Engineer: The target is a phage integrase central domain-containing protein from Pseudomonadota: MRLQEQNKPKIPTLEASARLVYESLLPGWKNPKHGKQWITTLEQYAFPTIGAISIDTITPAHIASVLQPIWLTIPETASRVKQRLHAVMA

The starting antibody Fv, numbered sequentially along each chain, is: VH: EVQLVQSGAEVKKPGASVKVSCKASGYNFALWRIHWVRQAPGQGLEWIGGIFPMEGDTVYRRKFQGRVTMTADTSTSTVYMELSSLRSEDTAVYYCARSESATGIYVWGQGTLVTVSS VL: DVQVTQSPSSLSASVGDRVTITCRSSQSIQRLWGRNPLSWYLHKPGKAPQLLIYEASNRASGVPDRFSGSGSGTDFTLTISSLQPEDFATYYCMQYYNDPYTFGQGTKVEIK

Analyst: All structures and outcomes here are computed predictions about the interface, not measurements.

Engineer: Is binding preserved, improved or reduced following VH S101->N, VL R31->W and VL W33->S?

Analyst: Greatly reduced, the prediction says. In the start, VH S101 hydrogen-bonds to target E15, VL R31 to the backbone of target P48, and VL W33 to target S65. The candidate has no reliable placement on the target, and the blame cannot be divided among its edits.

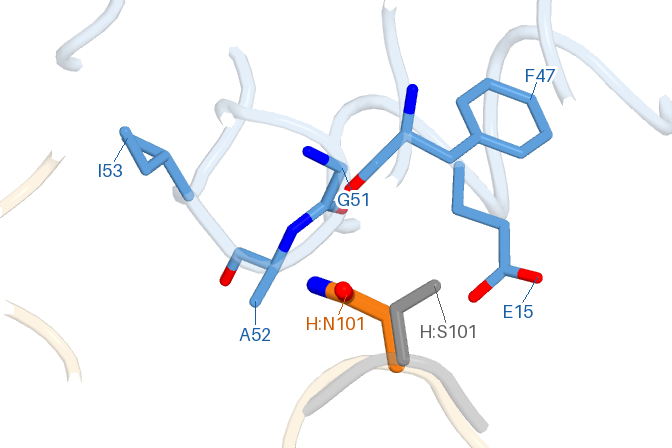
VH S101->N overlaid on the earlier pose near target E15 and A52, with the old side chain gray, the new one orange and target residues blue. Dashes in these pictures mark polar contacts in a single prediction; the text goes by what most predictions agree on, which may be fewer bonds.

Engineer: Would VL W33->G alone bind any differently from the running best, still the start?

Analyst: Yes, far more weakly, as modelled. Besides its hydrogen bond, the tryptophan lies against target I53, A61, H62 and S65. Glycine has no side chain to cover that patch, and no dependable complex emerges, suggesting that the ring is an anchor.

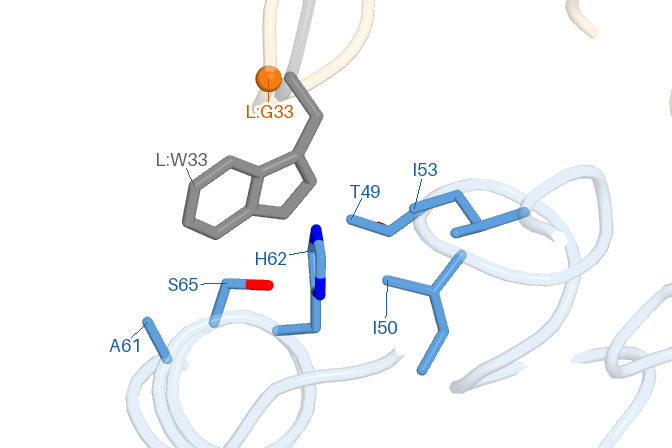
VL W33->G overlaid on the earlier pose beside target I53, A61, H62 and S65.

Engineer: Comment on whether VL W33->N favours or disfavours binding.

Analyst: It disfavours predicted binding, and the docking becomes uncertain. Asparagine can form hydrogen bonds, but probably cannot replace the broad surface that tryptophan lays against the target's helices.

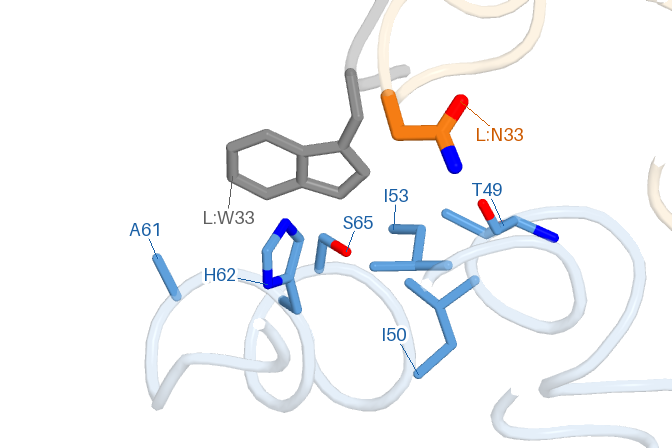
VL W33->N superimposed on the earlier pose near target I53, H62 and S65.

Engineer: Can you tell me whether VH S99->G, VH E100->D and VL W33->V improve or worsen binding?

Analyst: They are predicted to worsen it. In CDR-H3, S99 has no steady target contact and E100 only grazes target E15. The candidate's placement is unresolved. Losing the tryptophan is a plausible cause, though the VH edits may contribute.

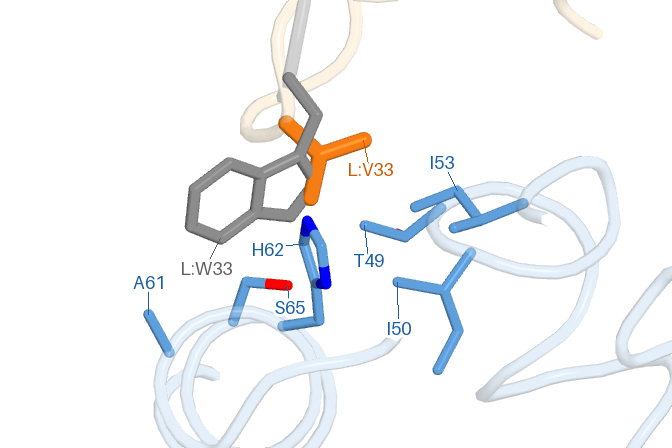
VL W33->V with target I53, A61, H62 and S65.

Engineer: Is binding preserved, improved or reduced with VH M54->L, E100->D and S101->F?

Analyst: Greatly improved in the prediction. VH F101 keeps the backbone hydrogen bond to target E15, gives up serine's side-chain bond and contact with target A52, and packs against target E15, F47 and P48. VH L54 trades target Y22 and L26 for K36, while VH D100 sits near the like-charged target E15. Burying the new ring may drive the gain, but no edit is isolated. All three enter the running best.

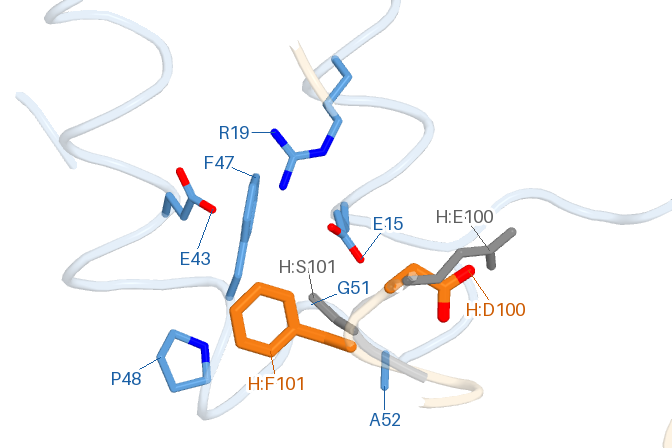
VH S101->F and E100->D with target E15, F47 and P48.

Engineer: Would VH D100->K bind any differently from this running best?

Analyst: Yes, it is expected to bind far more weakly. A positive charge near target E15 looks attractive on paper, yet no trustworthy pose results. The contacts do not explain why.

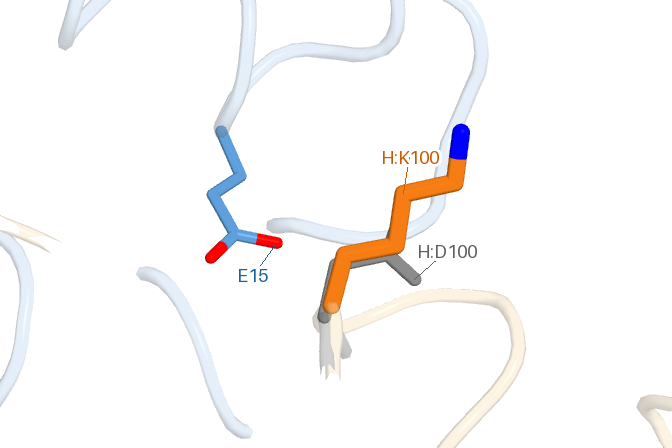
VH D100->K overlaid on the earlier pose beside target E15.

Engineer: Do VH F52->W, L54->D and A102->S favour or disfavour binding?

Analyst: They strongly disfavour modelled binding. The original residues rest against target E43, K36 and A52 respectively, and the candidate finds no clear docking. A larger ring may crowd the site, or the polar replacements may sacrifice useful packing.

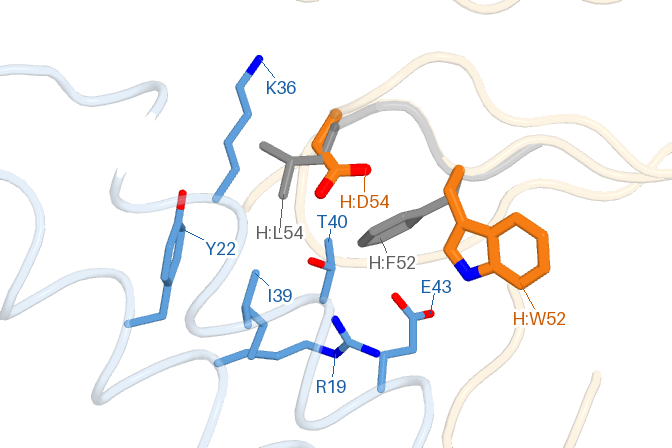
VH L54->D and F52->W laid onto the earlier pose near target K36, I39 and E43.

Engineer: Do VH A102->L and VL R31->N improve or worsen binding?

Analyst: They worsen predicted binding sharply, leaving the pose in doubt. VH A102 sits against target A52, where leucine may not fit. Asparagine may also be too short to reach the backbone of target P48 as VL R31 does.

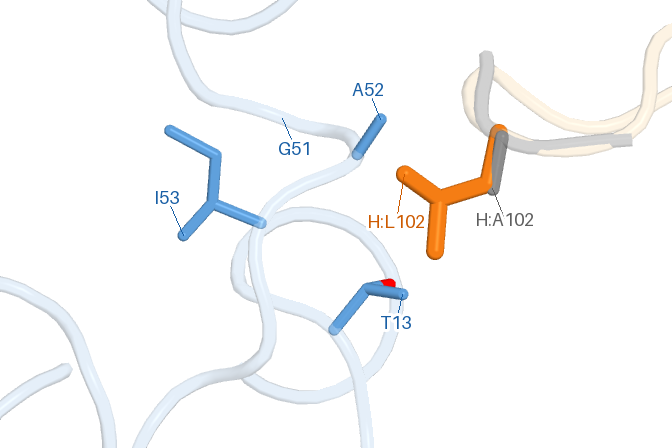
VH A102->L overlaid on the earlier pose near target G51, A52 and I53.

Engineer: Is binding preserved, improved or reduced following VH F52->L and L54->Y?

Analyst: Improved, as computed. In CDR-H2, Y54 lies against target Y22 and L26 where leucine met K36. VH L52 only brushes target R19, I39, T40 and E43, whereas phenylalanine packed against E43. Elsewhere, VH E55 gains a hydrogen bond to target Y22, and VH L31 loses its packing against target R19. Tyrosine plausibly suits the aromatic and aliphatic patch, though either edit could be responsible. Both carry forward.

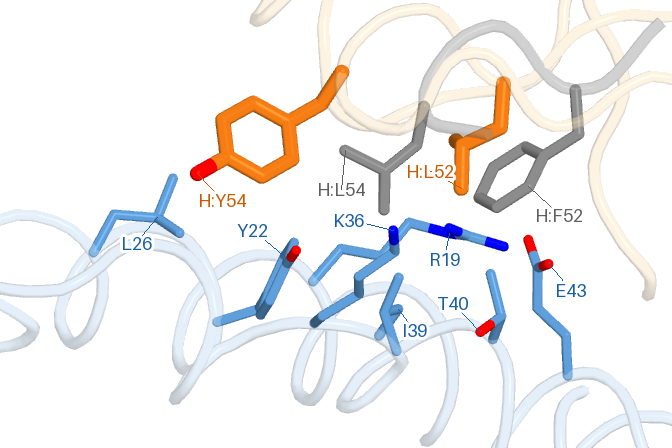
VH L54->Y and F52->L with target Y22, L26, K36 and E43.

Engineer: Would VH Y54->D with VL R35->Y bind any differently from the updated running best?

Analyst: Yes, much more weakly in the prediction, with no settled placement. Aspartate seems a poor partner for target Y22 and L26. VL R35 hydrogen-bonds to the backbone of target P48 and leans on A52, an arrangement a rigid tyrosine may not reproduce.

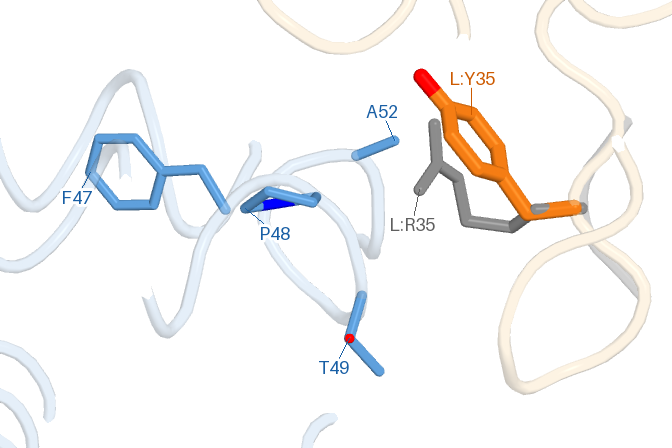
VL R35->Y superimposed on the earlier pose near target P48 and A52.

Engineer: Comment on whether VH R98->E with F101->M favours or disfavours binding.

Analyst: The pair heavily disfavours computed binding, and its contacts are uncertain. Glutamate could relieve repulsion between VH R98 and target K8, but might disturb the base of CDR-H3. Methionine removes the ring that meets target F47 and P48. Either could be costly.

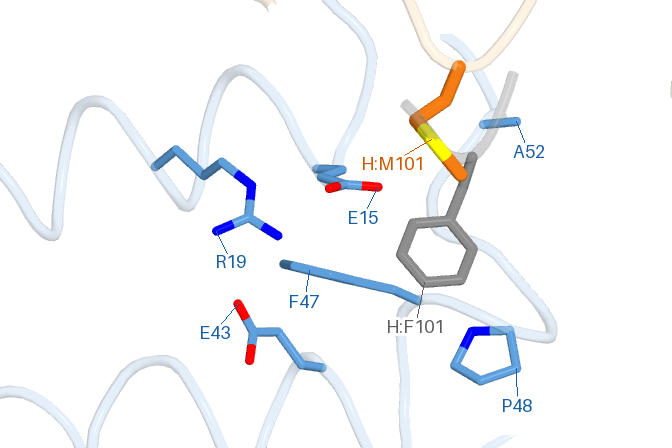
VH F101->M with target E15, F47 and P48.

Engineer: Does VL W33->Q improve or worsen binding?

Analyst: It is predicted to worsen it greatly, and no convincing complex forms. Glutamine offers a hydrogen-bond donor but no flat ring to span target I53, A61, H62 and S65. As with glycine and asparagine, lost packing is the likely reason.

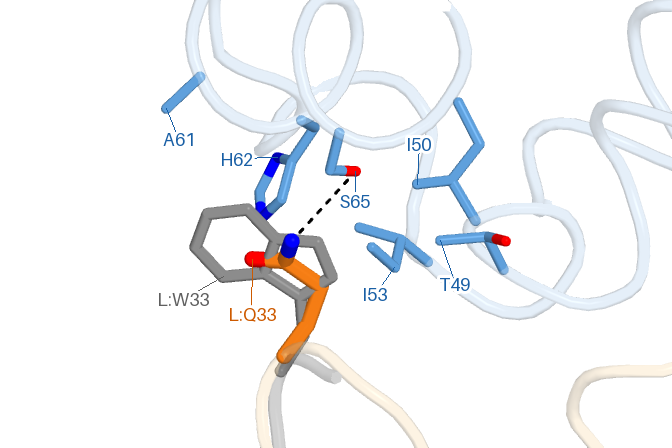
VL W33->Q with target I53, A61, H62 and S65.

Engineer: Is binding preserved, improved or reduced after VH N28->Y and Y54->M?

Analyst: Greatly reduced, as modelled. N28 in CDR-H1 hydrogen-bonds to target E23 and packs against it, while tyrosine hardly reaches it. VH M54 still meets target Y22 and L26. The lost bond is the visible difference, but methionine may also fill its patch less well.

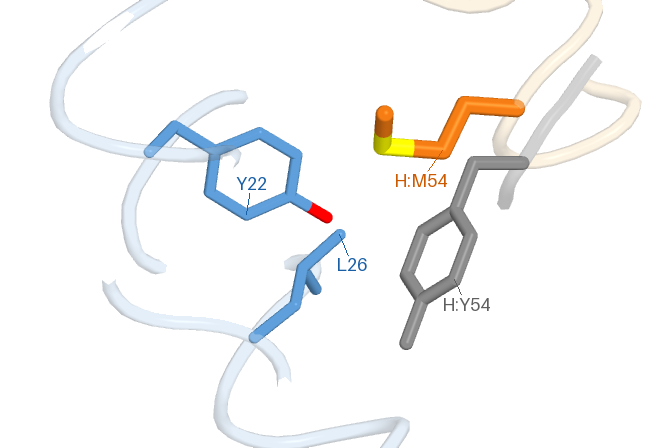
VH Y54->M with target Y22 and L26.

Engineer: Would VL R35->I and S61->V leave binding any different from the running best?

Analyst: Yes, far weaker by prediction. VL I35 touches target I53, giving up arginine's bond to the P48 backbone and contact with A52. VL V61 loses serine's hydrogen bond and packing with target N7. VH E55 gains contact with target K36, while VH Y54 slips off target Y22. Neither new side chain can hydrogen-bond, which may explain the drop.

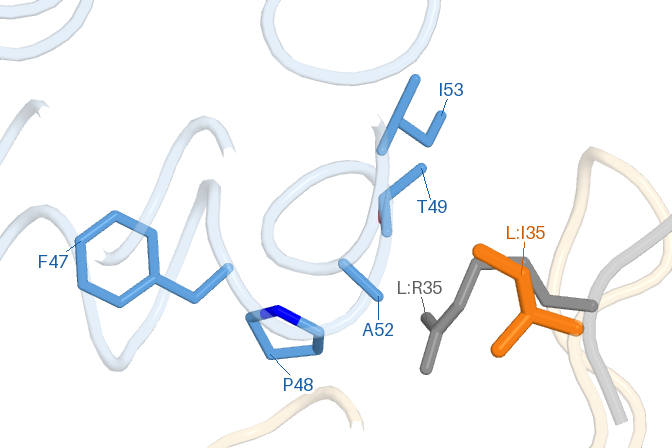
VL R35->I with target P48, A52 and I53.

Engineer: Do VH R98->A and VL R31->W favour or disfavour binding?

Analyst: They strongly disfavour expected binding, with no reliable docking. Removing the positive charge near target K8 again accompanies a loss, so VH R98 may support its loop. Equally, tryptophan may fit poorly where VL R31 rests on target P48.

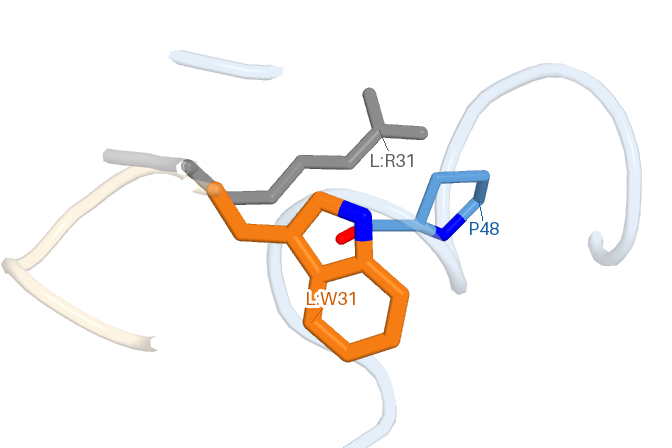
VL R31->W laid onto the earlier pose beside target P48.

Engineer: Can you tell me whether VH F101->W and A102->V improve or worsen binding?

Analyst: They worsen modelled binding severely. VH W101 still meets target E15, F47 and P48, and VH V102 still meets target A52, but the pose shifts. VH N28 loses packing against target E23, while VH E55 gains contact with target K36 and VL R31 bonds to the target P48 backbone. The added bulk may push the binder out of a snug fit.

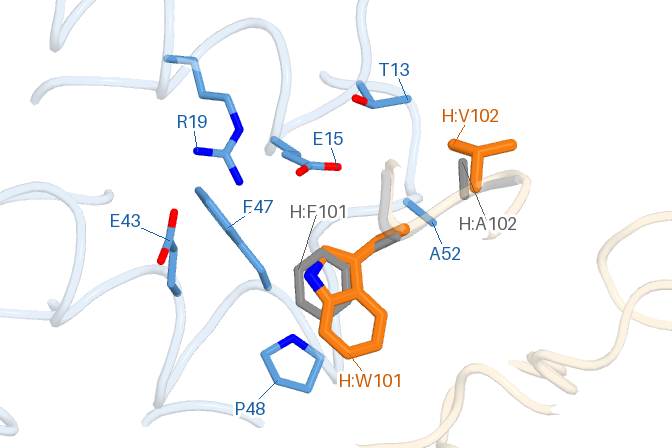
VH F101->W and A102->V with target E15, F47, P48 and A52.

Engineer: Is binding preserved, improved or reduced with VH Y54->E and F101->S?

Analyst: Greatly reduced in the prediction, and the placement is unclear. The candidate removes the rings facing target Y22 and L26 and target F47 and P48. Charged or small polar side chains probably cover those surfaces poorly.

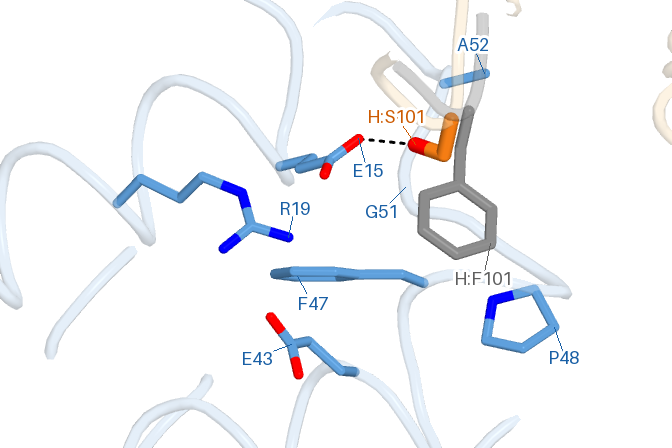
VH F101->S with target E15, F47 and P48.

Engineer: Would VH L31->I bind any differently from the running best?

Analyst: Yes, more strongly, as predicted. This CDR-H1 residue keeps its backbone hydrogen bond to target R19 and its contacts with Y22 and E23, and now packs against R19 too. VH Y54 exchanges target Y22 for P32. Branching nearer the backbone may fit this helix face better. The edit is kept.

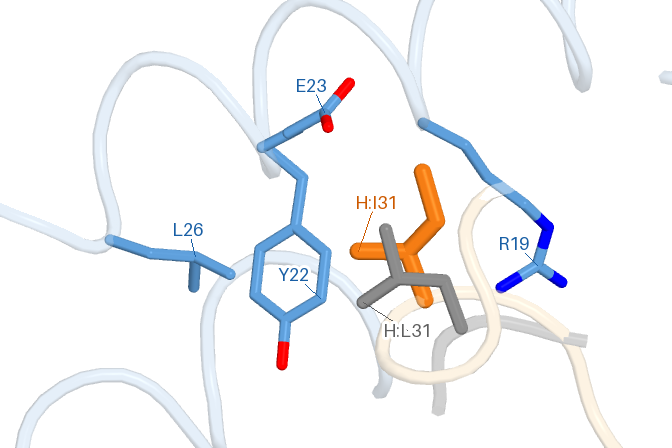
VH L31->I with target R19, Y22 and E23.

Engineer: Which candidate is best overall?

Analyst: That last one, with predicted binding far better than the start. It carries VH L31->I, F52->L, M54->Y, E100->D and S101->F: VH: EVQLVQSGAEVKKPGASVKVSCKASGYNFAIWRIHWVRQAPGQGLEWIGGILPYEGDTVYRRKFQGRVTMTADTSTSTVYMELSSLRSEDTAVYYCARSDFATGIYVWGQGTLVTVSS VL: DVQVTQSPSSLSASVGDRVTITCRSSQSIQRLWGRNPLSWYLHKPGKAPQLLIYEASNRASGVPDRFSGSGSGTDFTLTISSLQPEDFATYYCMQYYNDPYTFGQGTKVEIK

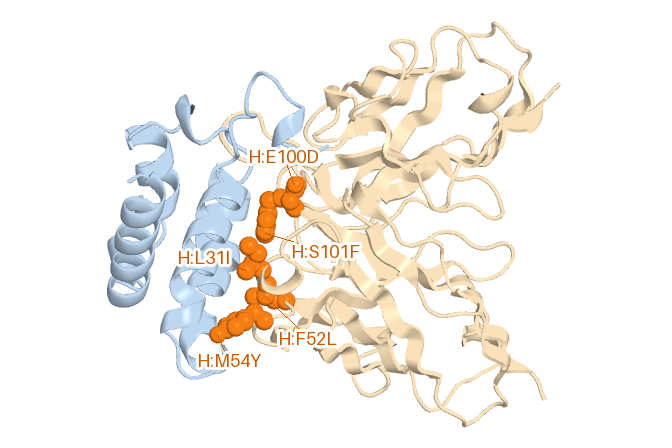
The whole final complex, with the target pale blue, the binder pale orange and side chains that differ from the start as orange spheres.

Engineer: What does this target want from a binder?

Analyst: The predictions favour well-fitted rings and hydrophobic side chains against its helices. The clearest case is VL W33 across target I53, A61, H62 and S65, where every candidate replacing it fares worse. Single edits also support isoleucine over leucine at VH 31, against target R19, Y22 and E23, and aspartate over lysine at VH 100, despite nearby target E15.

Combined edits point, less firmly, to VH F101 against target E15, E43, F47 and P48, VH Y54 against target L26 and P32, and a small VH A102 against target A52. They also favour keeping the hydrogen bonds from VH N28 to target E23 and VL R35 to the target P48 backbone. In the final model, VH W32 covers target E15, A16 and R19, and VH R33 forms a salt bridge with target E43, though neither is varied.

The predictions argue against shrinking VL W33, placing acids at VH 54, enlarging VH 101 and 102 together, and reversing a charge simply because a like charge sits nearby.